# Shaping a minibinder for an E. coli DUF4376 protein

The target, a DUF4376 domain-containing protein from Escherichia coli: MHTIKSARNAAYNRDGTIDCEIQFEGEESWLPYTATEYDNSPHGKKLWGELKAGNHGPVSEYQENDTDRENARRLKNDEINTWRNAMEAASYTFEHNGRKWDYGKSTQARLEPSVAAAKAGILPLDFFWTDAQNNDVPVSADELIALSDAAAKALFAKGMEIHIRQRNMKKEIAALNDTAAILDYKVGWGKEAEA

The starting 83-residue minibinder: MSEELNELYQLFKKRPYEIYKLLKNAKDFEDFLKKAIEEFPEKKELFEKILKFLKDKKYSELVKIYLNMIKADTDYFTAKLNQ

This is the structural model for those sequences.
Amino acid sequence: MHTIKSARNAAYNRDGTIDCEIQFEGEESWLPYTATEYDNSPHGKKLWGELKAGNHGPVSEYQENDTDRENARRLKNDEINTWRNAMEAASYTFEHNGRKWDYGKSTQARLEPSVAAAKAGILPLDFFWTDAQNNDVPVSADELIALSDAAAKALFAKGMEIHIRQRNMKKEIAALNDTAAILDYKVGWGKEAEA
Amino acid sequence: MSEELNELYQLFKKRPYEIYKLLKNAKDFEDFLKKAIEEFPEKKELFEKILKFLKDKKYSELVKIYLNMIKADTDYFTAKLNQ
Repeated sequence: MHTIKSARNAAYNRDGTIDCEIQFEGEESWLPYTATEYDNSPHGKKLWGELKAGNHGPVSEYQENDTDRENARRLKNDEINTWRNAMEAASYTFEHNGRKWDYGKSTQARLEPSVAAAKAGILPLDFFWTDAQNNDVPVSADELIALSDAAAKALFAKGMEIHIRQRNMKKEIAALNDTAAILDYKVGWGKEAEA
Repeated sequence: MSEELNELYQLFKKRPYEIYKLLKNAKDFEDFLKKAIEEFPEKKELFEKILKFLKDKKYSELVKIYLNMIKADTDYFTAKLNQ
């Protein structure tokens, strides 16, 4: 039966997990392992309890290191990419002719066939488009084309804002040298979106 | 054996999300190691050696225990990454 005989060089990670080296009964060599409170393996659960009880000696305090810093940067860049993708996929509102309208990638896709019909002169006479307040608004062919053009301009401008913001966030992360500061960085628009 | 398992653990620490996906989607540890060769072809020799240890009656139980402990760690790491 393979049991963990000993653990050594135990040290806390920033997240409260414990890095150590373990030695199995009957083995001379030591293997690295990260013990966690939520370990579902029988060996891992037992090891966590023993480390917390001091049965394998003291557990050293966390120390800052290059690996944790680079992993934190990688994590934050991924968080920024996820934020960017969400912002690019979202719906927004803009004002046109005294009304608020939705715009976004999906709205432009829904507008495309109707705008094509408007340009071809075959838009139904009782055609309407729904505003951001869920009112069905009668629109002429010319009005629909103008609305679609305004929505496309708004979408392009929003896309540029998203690009600039994600680039600026990545620059700010690259300038941070403290793992805690990197991990605490708030991904999002901030108080003022920069252009 | 211990050198190979250490190297695998270091790969897990550097690339936890990729190792998690392979472990989650694999039918067993043999399947995991075969899929790992495809994901990390530069580490093919490492995974082949570990596969040999997994099939060797002398080492098989210990390798399975250690891989299972790494698998349990990936559940923790992925929970933090998917917030």

The site centers on a target strand running from L31 to A35, with F24 and H43 nearby and a helix bearing L75 to one side. The binder meets it mainly through helices 1 and 5. All structures and rankings here are computed, with no laboratory measurement behind them. Each round makes one or more replacements in the parent sequence, the highest-ranking design up to that point.

## Y9R

Can arginine stand in for the binder's Y9, which lies against target P32 and Y33 and hydrogen-bonds to T34?

The variant ranks far lower, and the parent sequence stays. No reliable complex is predicted. A flexible, charged chain is probably a poor substitute for a flat ring on this strand.

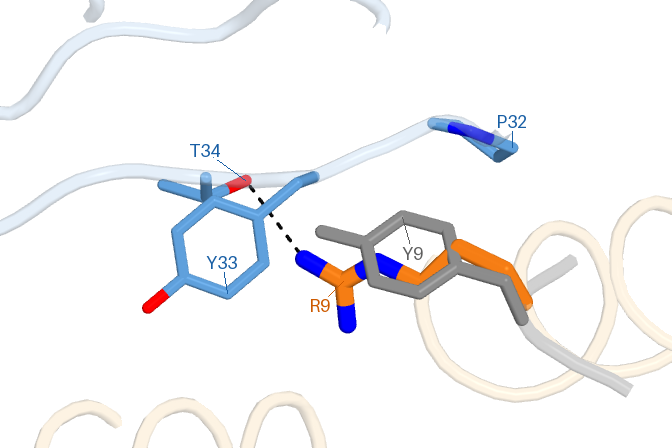
Y9R beside target P32, Y33 and T34, with the old side chain gray, the new one orange and target residues blue. Only one of the repeated predictions is pictured each time, with dashes for its possible hydrogen bonds; only those that persist from model to model count as bonds in the text.

## E61D/L62Q/I65F

What happens when helix 5 changes at E61, which touches target H2, L62, which touches F24 and E27, and I65, which touches H2, F24 and H43?

The ranking falls steeply, so the set is dropped. The model cannot place this binder with confidence. Polar glutamine or bulky phenylalanine may spoil the fit around target F24, though the replacements cannot be judged separately.

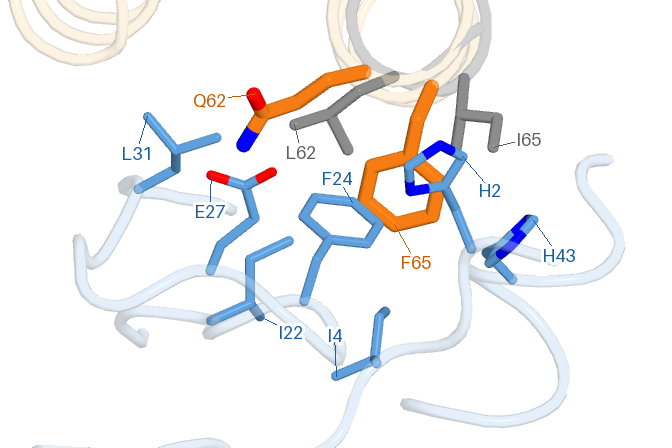
I65F and L62Q, overlaid on the parent's pose, near target H2, F24, E27 and H43.

## Y76R

Does arginine suit binder position 76, where tyrosine rests against target T17, T36 and Y38?

This design ranks much lower and is set aside. With no dependable pose to inspect, one can only infer that the patch prefers an uncharged, largely nonpolar partner.

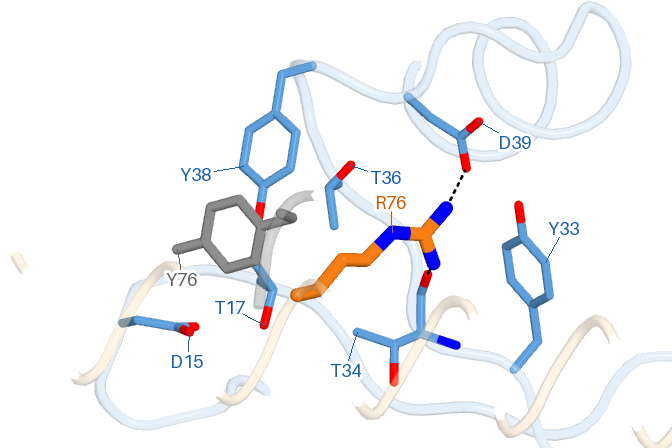
Y76R near target T17, T36 and Y38.

## N6T

How does threonine fare in place of the binder's N6, which sits against target P32?

It ranks higher and becomes the parent sequence. T6 still meets P32, while binder Y66 loses touch with target I22. Threonine's methyl group may suit the proline ring, but the contacts show no clear cause.

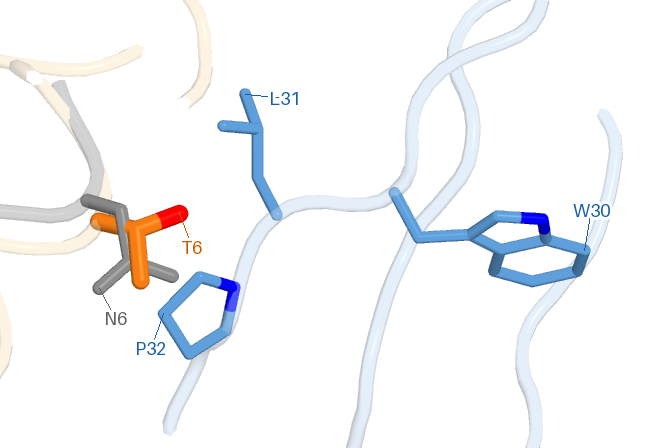
N6T beside target W30, L31 and P32.

## Y9H/D73H/Y76I

What if binder Y9, on target P32 through T34, and Y76, on T17, T36 and Y38, change along with D73, which touches T34 and hydrogen-bonds to Y33 close to the target's acidic D39?

The combination ranks higher, and all of it is carried forward. H9 preserves the tyrosine's contacts, and I76 holds on to target T36 and Y38. H73 lies against target T17, T34 and T36 and hydrogen-bonds to the T34 backbone. Elsewhere, binder K13 gains a hydrogen bond to target N13, while binder M69 leaves I22 and H43. Relief of the repulsion with D39 plausibly helps, but no single replacement can claim the gain.

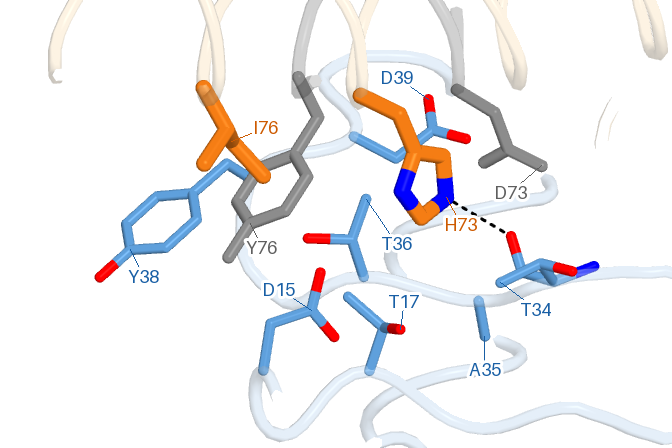
D73H and Y76I near target T17, T34, T36, Y38 and D39.

## P16L/F77Y

What comes of replacing binder P16, which touches target N71, together with F77, which has no consistent contact with the target?

The pair ranks higher and joins the parent sequence. The backbone of L16 hydrogen-bonds to target N71, and Y77 grazes target L75. Binder E18 gains a salt bridge with target R74, binder E61 bonds to the H2 backbone, and binder K13 takes over a backbone bond to N71 from K14. Unlike proline, leucine has a backbone NH to donate, which may matter, although Y77 could also contribute.

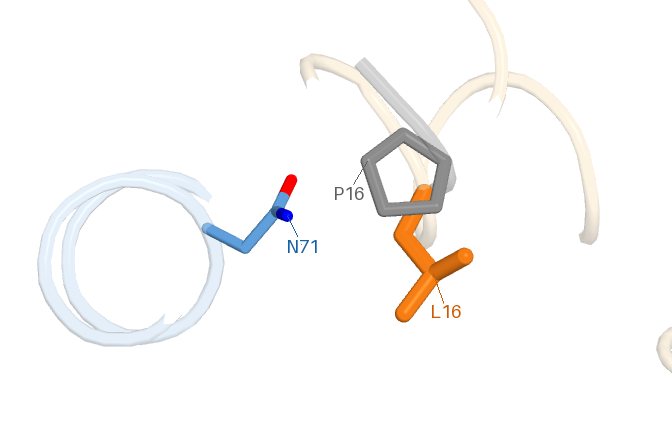
P16L beside target N71.

## F12V/E61A/K80L

How does the binder respond to changes at F12, which brushes target T34, K80, which brushes D15, and E61, which hydrogen-bonds to M1 and H2?

Its ranking drops sharply, and the parent sequence stands. V12 no longer reaches the target, L80 meets target Y38, and A61 touches H2 without hydrogen bonds. Binder L16 and Y17 also lose their links to target N71. The missing polar contacts may be responsible, as may the smaller side chain at 12.

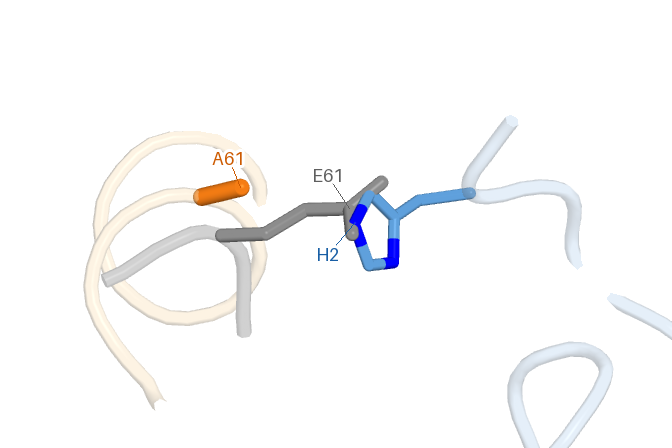
E61A beside target H2, with the old binder overlaid on the new pose.

## R15Y/Y66M

What follows from replacing binder R15, which lies against the like-charged target R74, and Y66, which touches F24, L31 and Y33 and hydrogen-bonds to the P32 backbone?

The result ranks far lower and is discarded. Y15 only skims target N71 and R74. M66 keeps L31 and Y33 but loses F24 and the hydrogen bond, and binder K21 loses its salt bridge with target D78. These losses seem to outweigh any benefit from removing the repulsion.

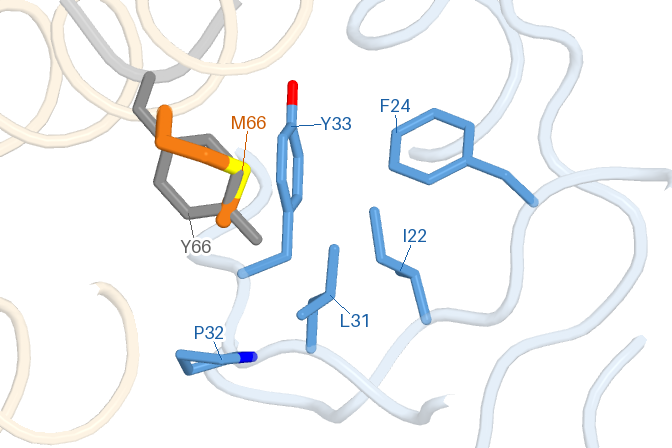
Y66M among target I22, F24, L31, P32 and Y33.

## H73L

Can leucine do the work of binder H73, which contacts target T17, T34 and T36 and hydrogen-bonds to the T34 backbone?

It ranks well below the parent sequence, which is retained. L73 touches T34 and T36 but gives up T17 and the hydrogen bond, and binder L16 and Y17 lose contacts with the target helix. This threonine-rich surface appears to want polar bonding as well as bulk.

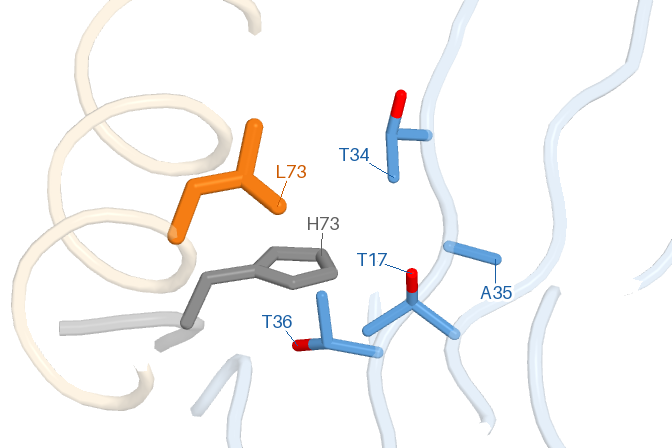
H73L near target T17, T34, A35 and T36.

## K13H/H73S

What if serine replaces that same H73, while histidine replaces binder K13, which forms a salt bridge with target D19 and hydrogen-bonds to N13 and N71?

A much lower ranking rules the pair out. No trustworthy pose emerges. Histidine lacks lysine's reach and steady charge, and serine covers little surface, so either could be at fault.

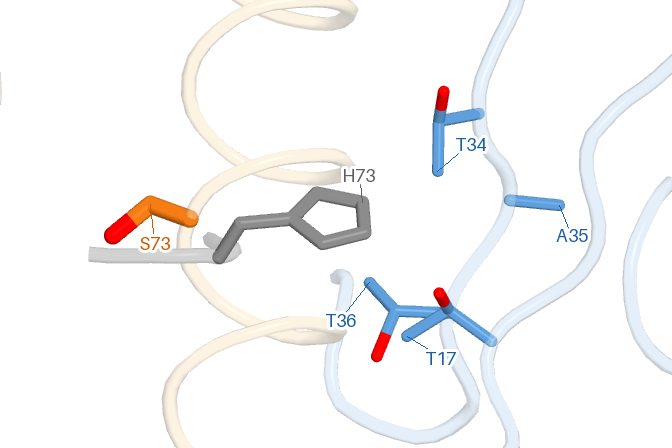
H73S, overlaid on the parent's pose, near target T17, T34, A35 and T36.

## Y77S

Does serine serve at binder position 77, where tyrosine makes only a glancing contact with target L75?

The design ranks far lower and is not kept. Its placement on the target becomes uncertain, which so light a contact does not explain. The ring, present in both phenylalanine and tyrosine, may support the binder's own structure.

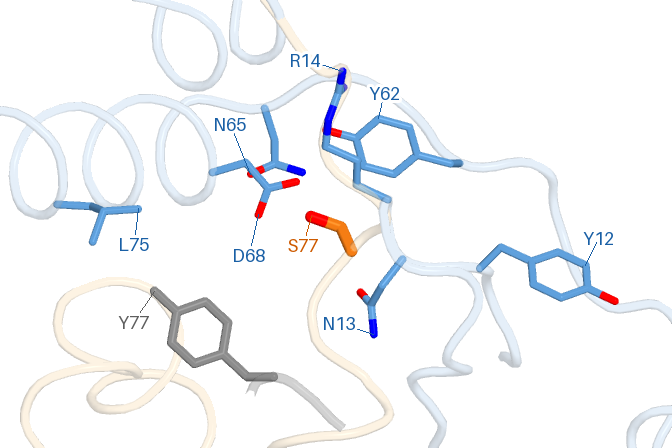
Y77S, overlaid on the parent's pose, near target N13, R14, D68 and L75.

## S2G

What does glycine do in place of binder S2, which lightly touches target S29 and L31?

The ranking is essentially level, and the parent sequence keeps its serine. G2 still brushes L31, while binder E61 loses its bond to the target H2 backbone. This peripheral side chain seems to contribute little.

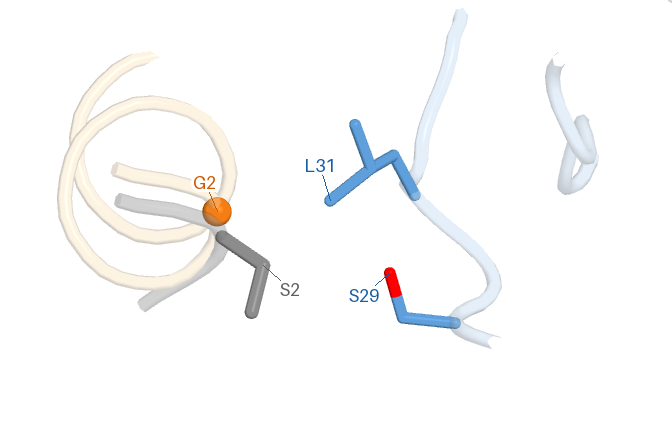
S2G beside target S29 and L31.

## I65L/Y66I

How do leucine and isoleucine compare with binder I65, on target F24 and H43, and Y66, which spans F24 and L31 through Y33?

Together they rank far lower, leaving the parent sequence unchanged. The binder shifts, L65 moves to target Y33, and I66 makes no lasting contact. Both replacements are hydrophobic, so this patch probably demands particular shapes, and perhaps tyrosine's hydroxyl too.

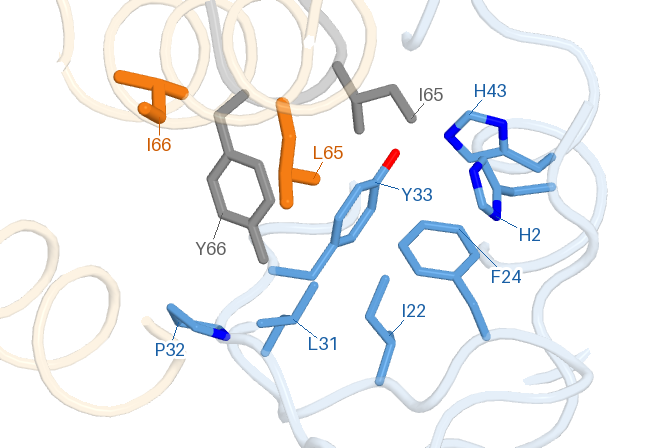
I65L and Y66I near target F24, L31, P32, Y33 and H43.

## L5K

Is there room for lysine at binder position 5, where leucine just reaches target L31?

The variant ranks much lower and is rejected. It yields no convincing complex, and the slight contact alone cannot say why. A charge may be unwelcome beside L31, or the leucine may help seat helix 1.

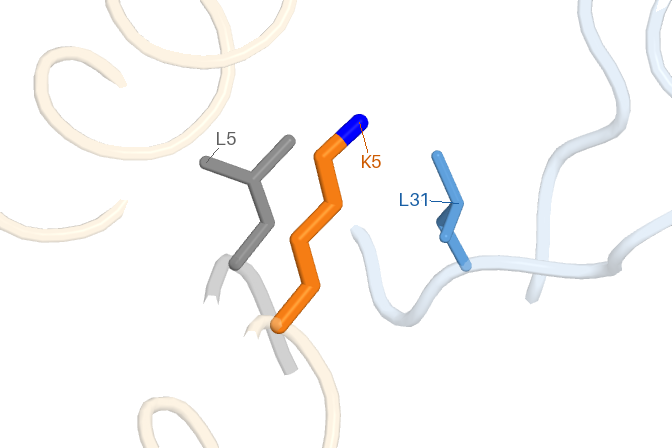
L5K beside target L31.

## H9Y/Y66V

What if binder H9, on target P32 through T34, reverts to tyrosine while valine replaces Y66, the partner of F24 and L31 through Y33?

This pairing ranks far lower, so the parent sequence holds. The predicted pose is unreliable. Since earlier parents accommodate Y9, the short valine is the likelier cause, though it is not tested alone.

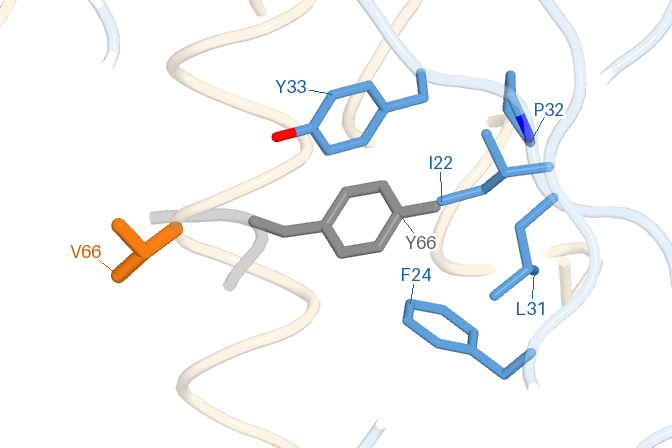
Y66V, overlaid on the parent's pose, near target F24, L31, P32 and Y33.

## The resulting design

The best design comes from round 6 and carries N6T/Y9H/P16L/D73H/Y76I/F77Y. It ranks far higher than the start, with a confidently predicted interface.

Its sequence: MSEELTELHQLFKKRLYEIYKLLKNAKDFEDFLKKAIEEFPEKKELFEKILKFLKDKKYSELVKIYLNMIKAHTDIYTAKLNQ

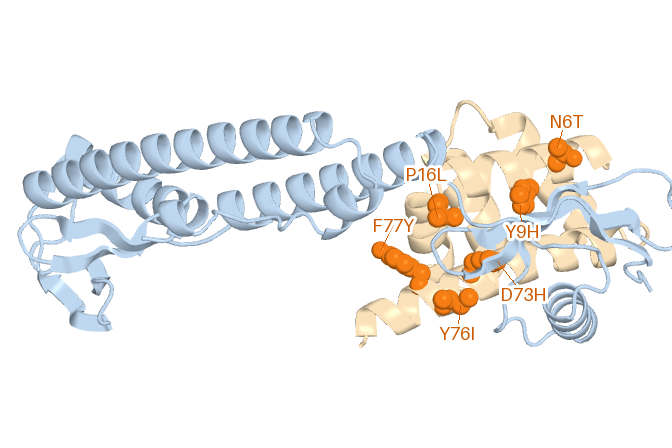
The final complex, with the target pale blue, the binder pale orange and side chains that differ from the start as orange spheres.

## What does this target want from a binder?

The predictions favor rings that can hydrogen-bond along the target's P32 to T34 strand: histidine or tyrosine at binder position 9, tyrosine at 66 and histidine at 73. Every variant lacking Y66 ranks far lower, although each carries another replacement too.

Around these, they favor threonine at binder position 6, L62 and I65 against target F24, and isoleucine or tyrosine at 76 against target T36 and Y38. Polar contacts complete the modelled interface: binder K13 with target D19, E61 with M1 and H2, E18 with R74, K21 with D78, and the L16 backbone with N71.

The predictions argue against arginine at binder positions 9 and 76, lysine at 5, leucine at 73 and serine at 77. Light contact is no guarantee that a position is free to change: position 2 tolerates glycine, but 5 and 77 appear to need their large, hydrophobic side chains.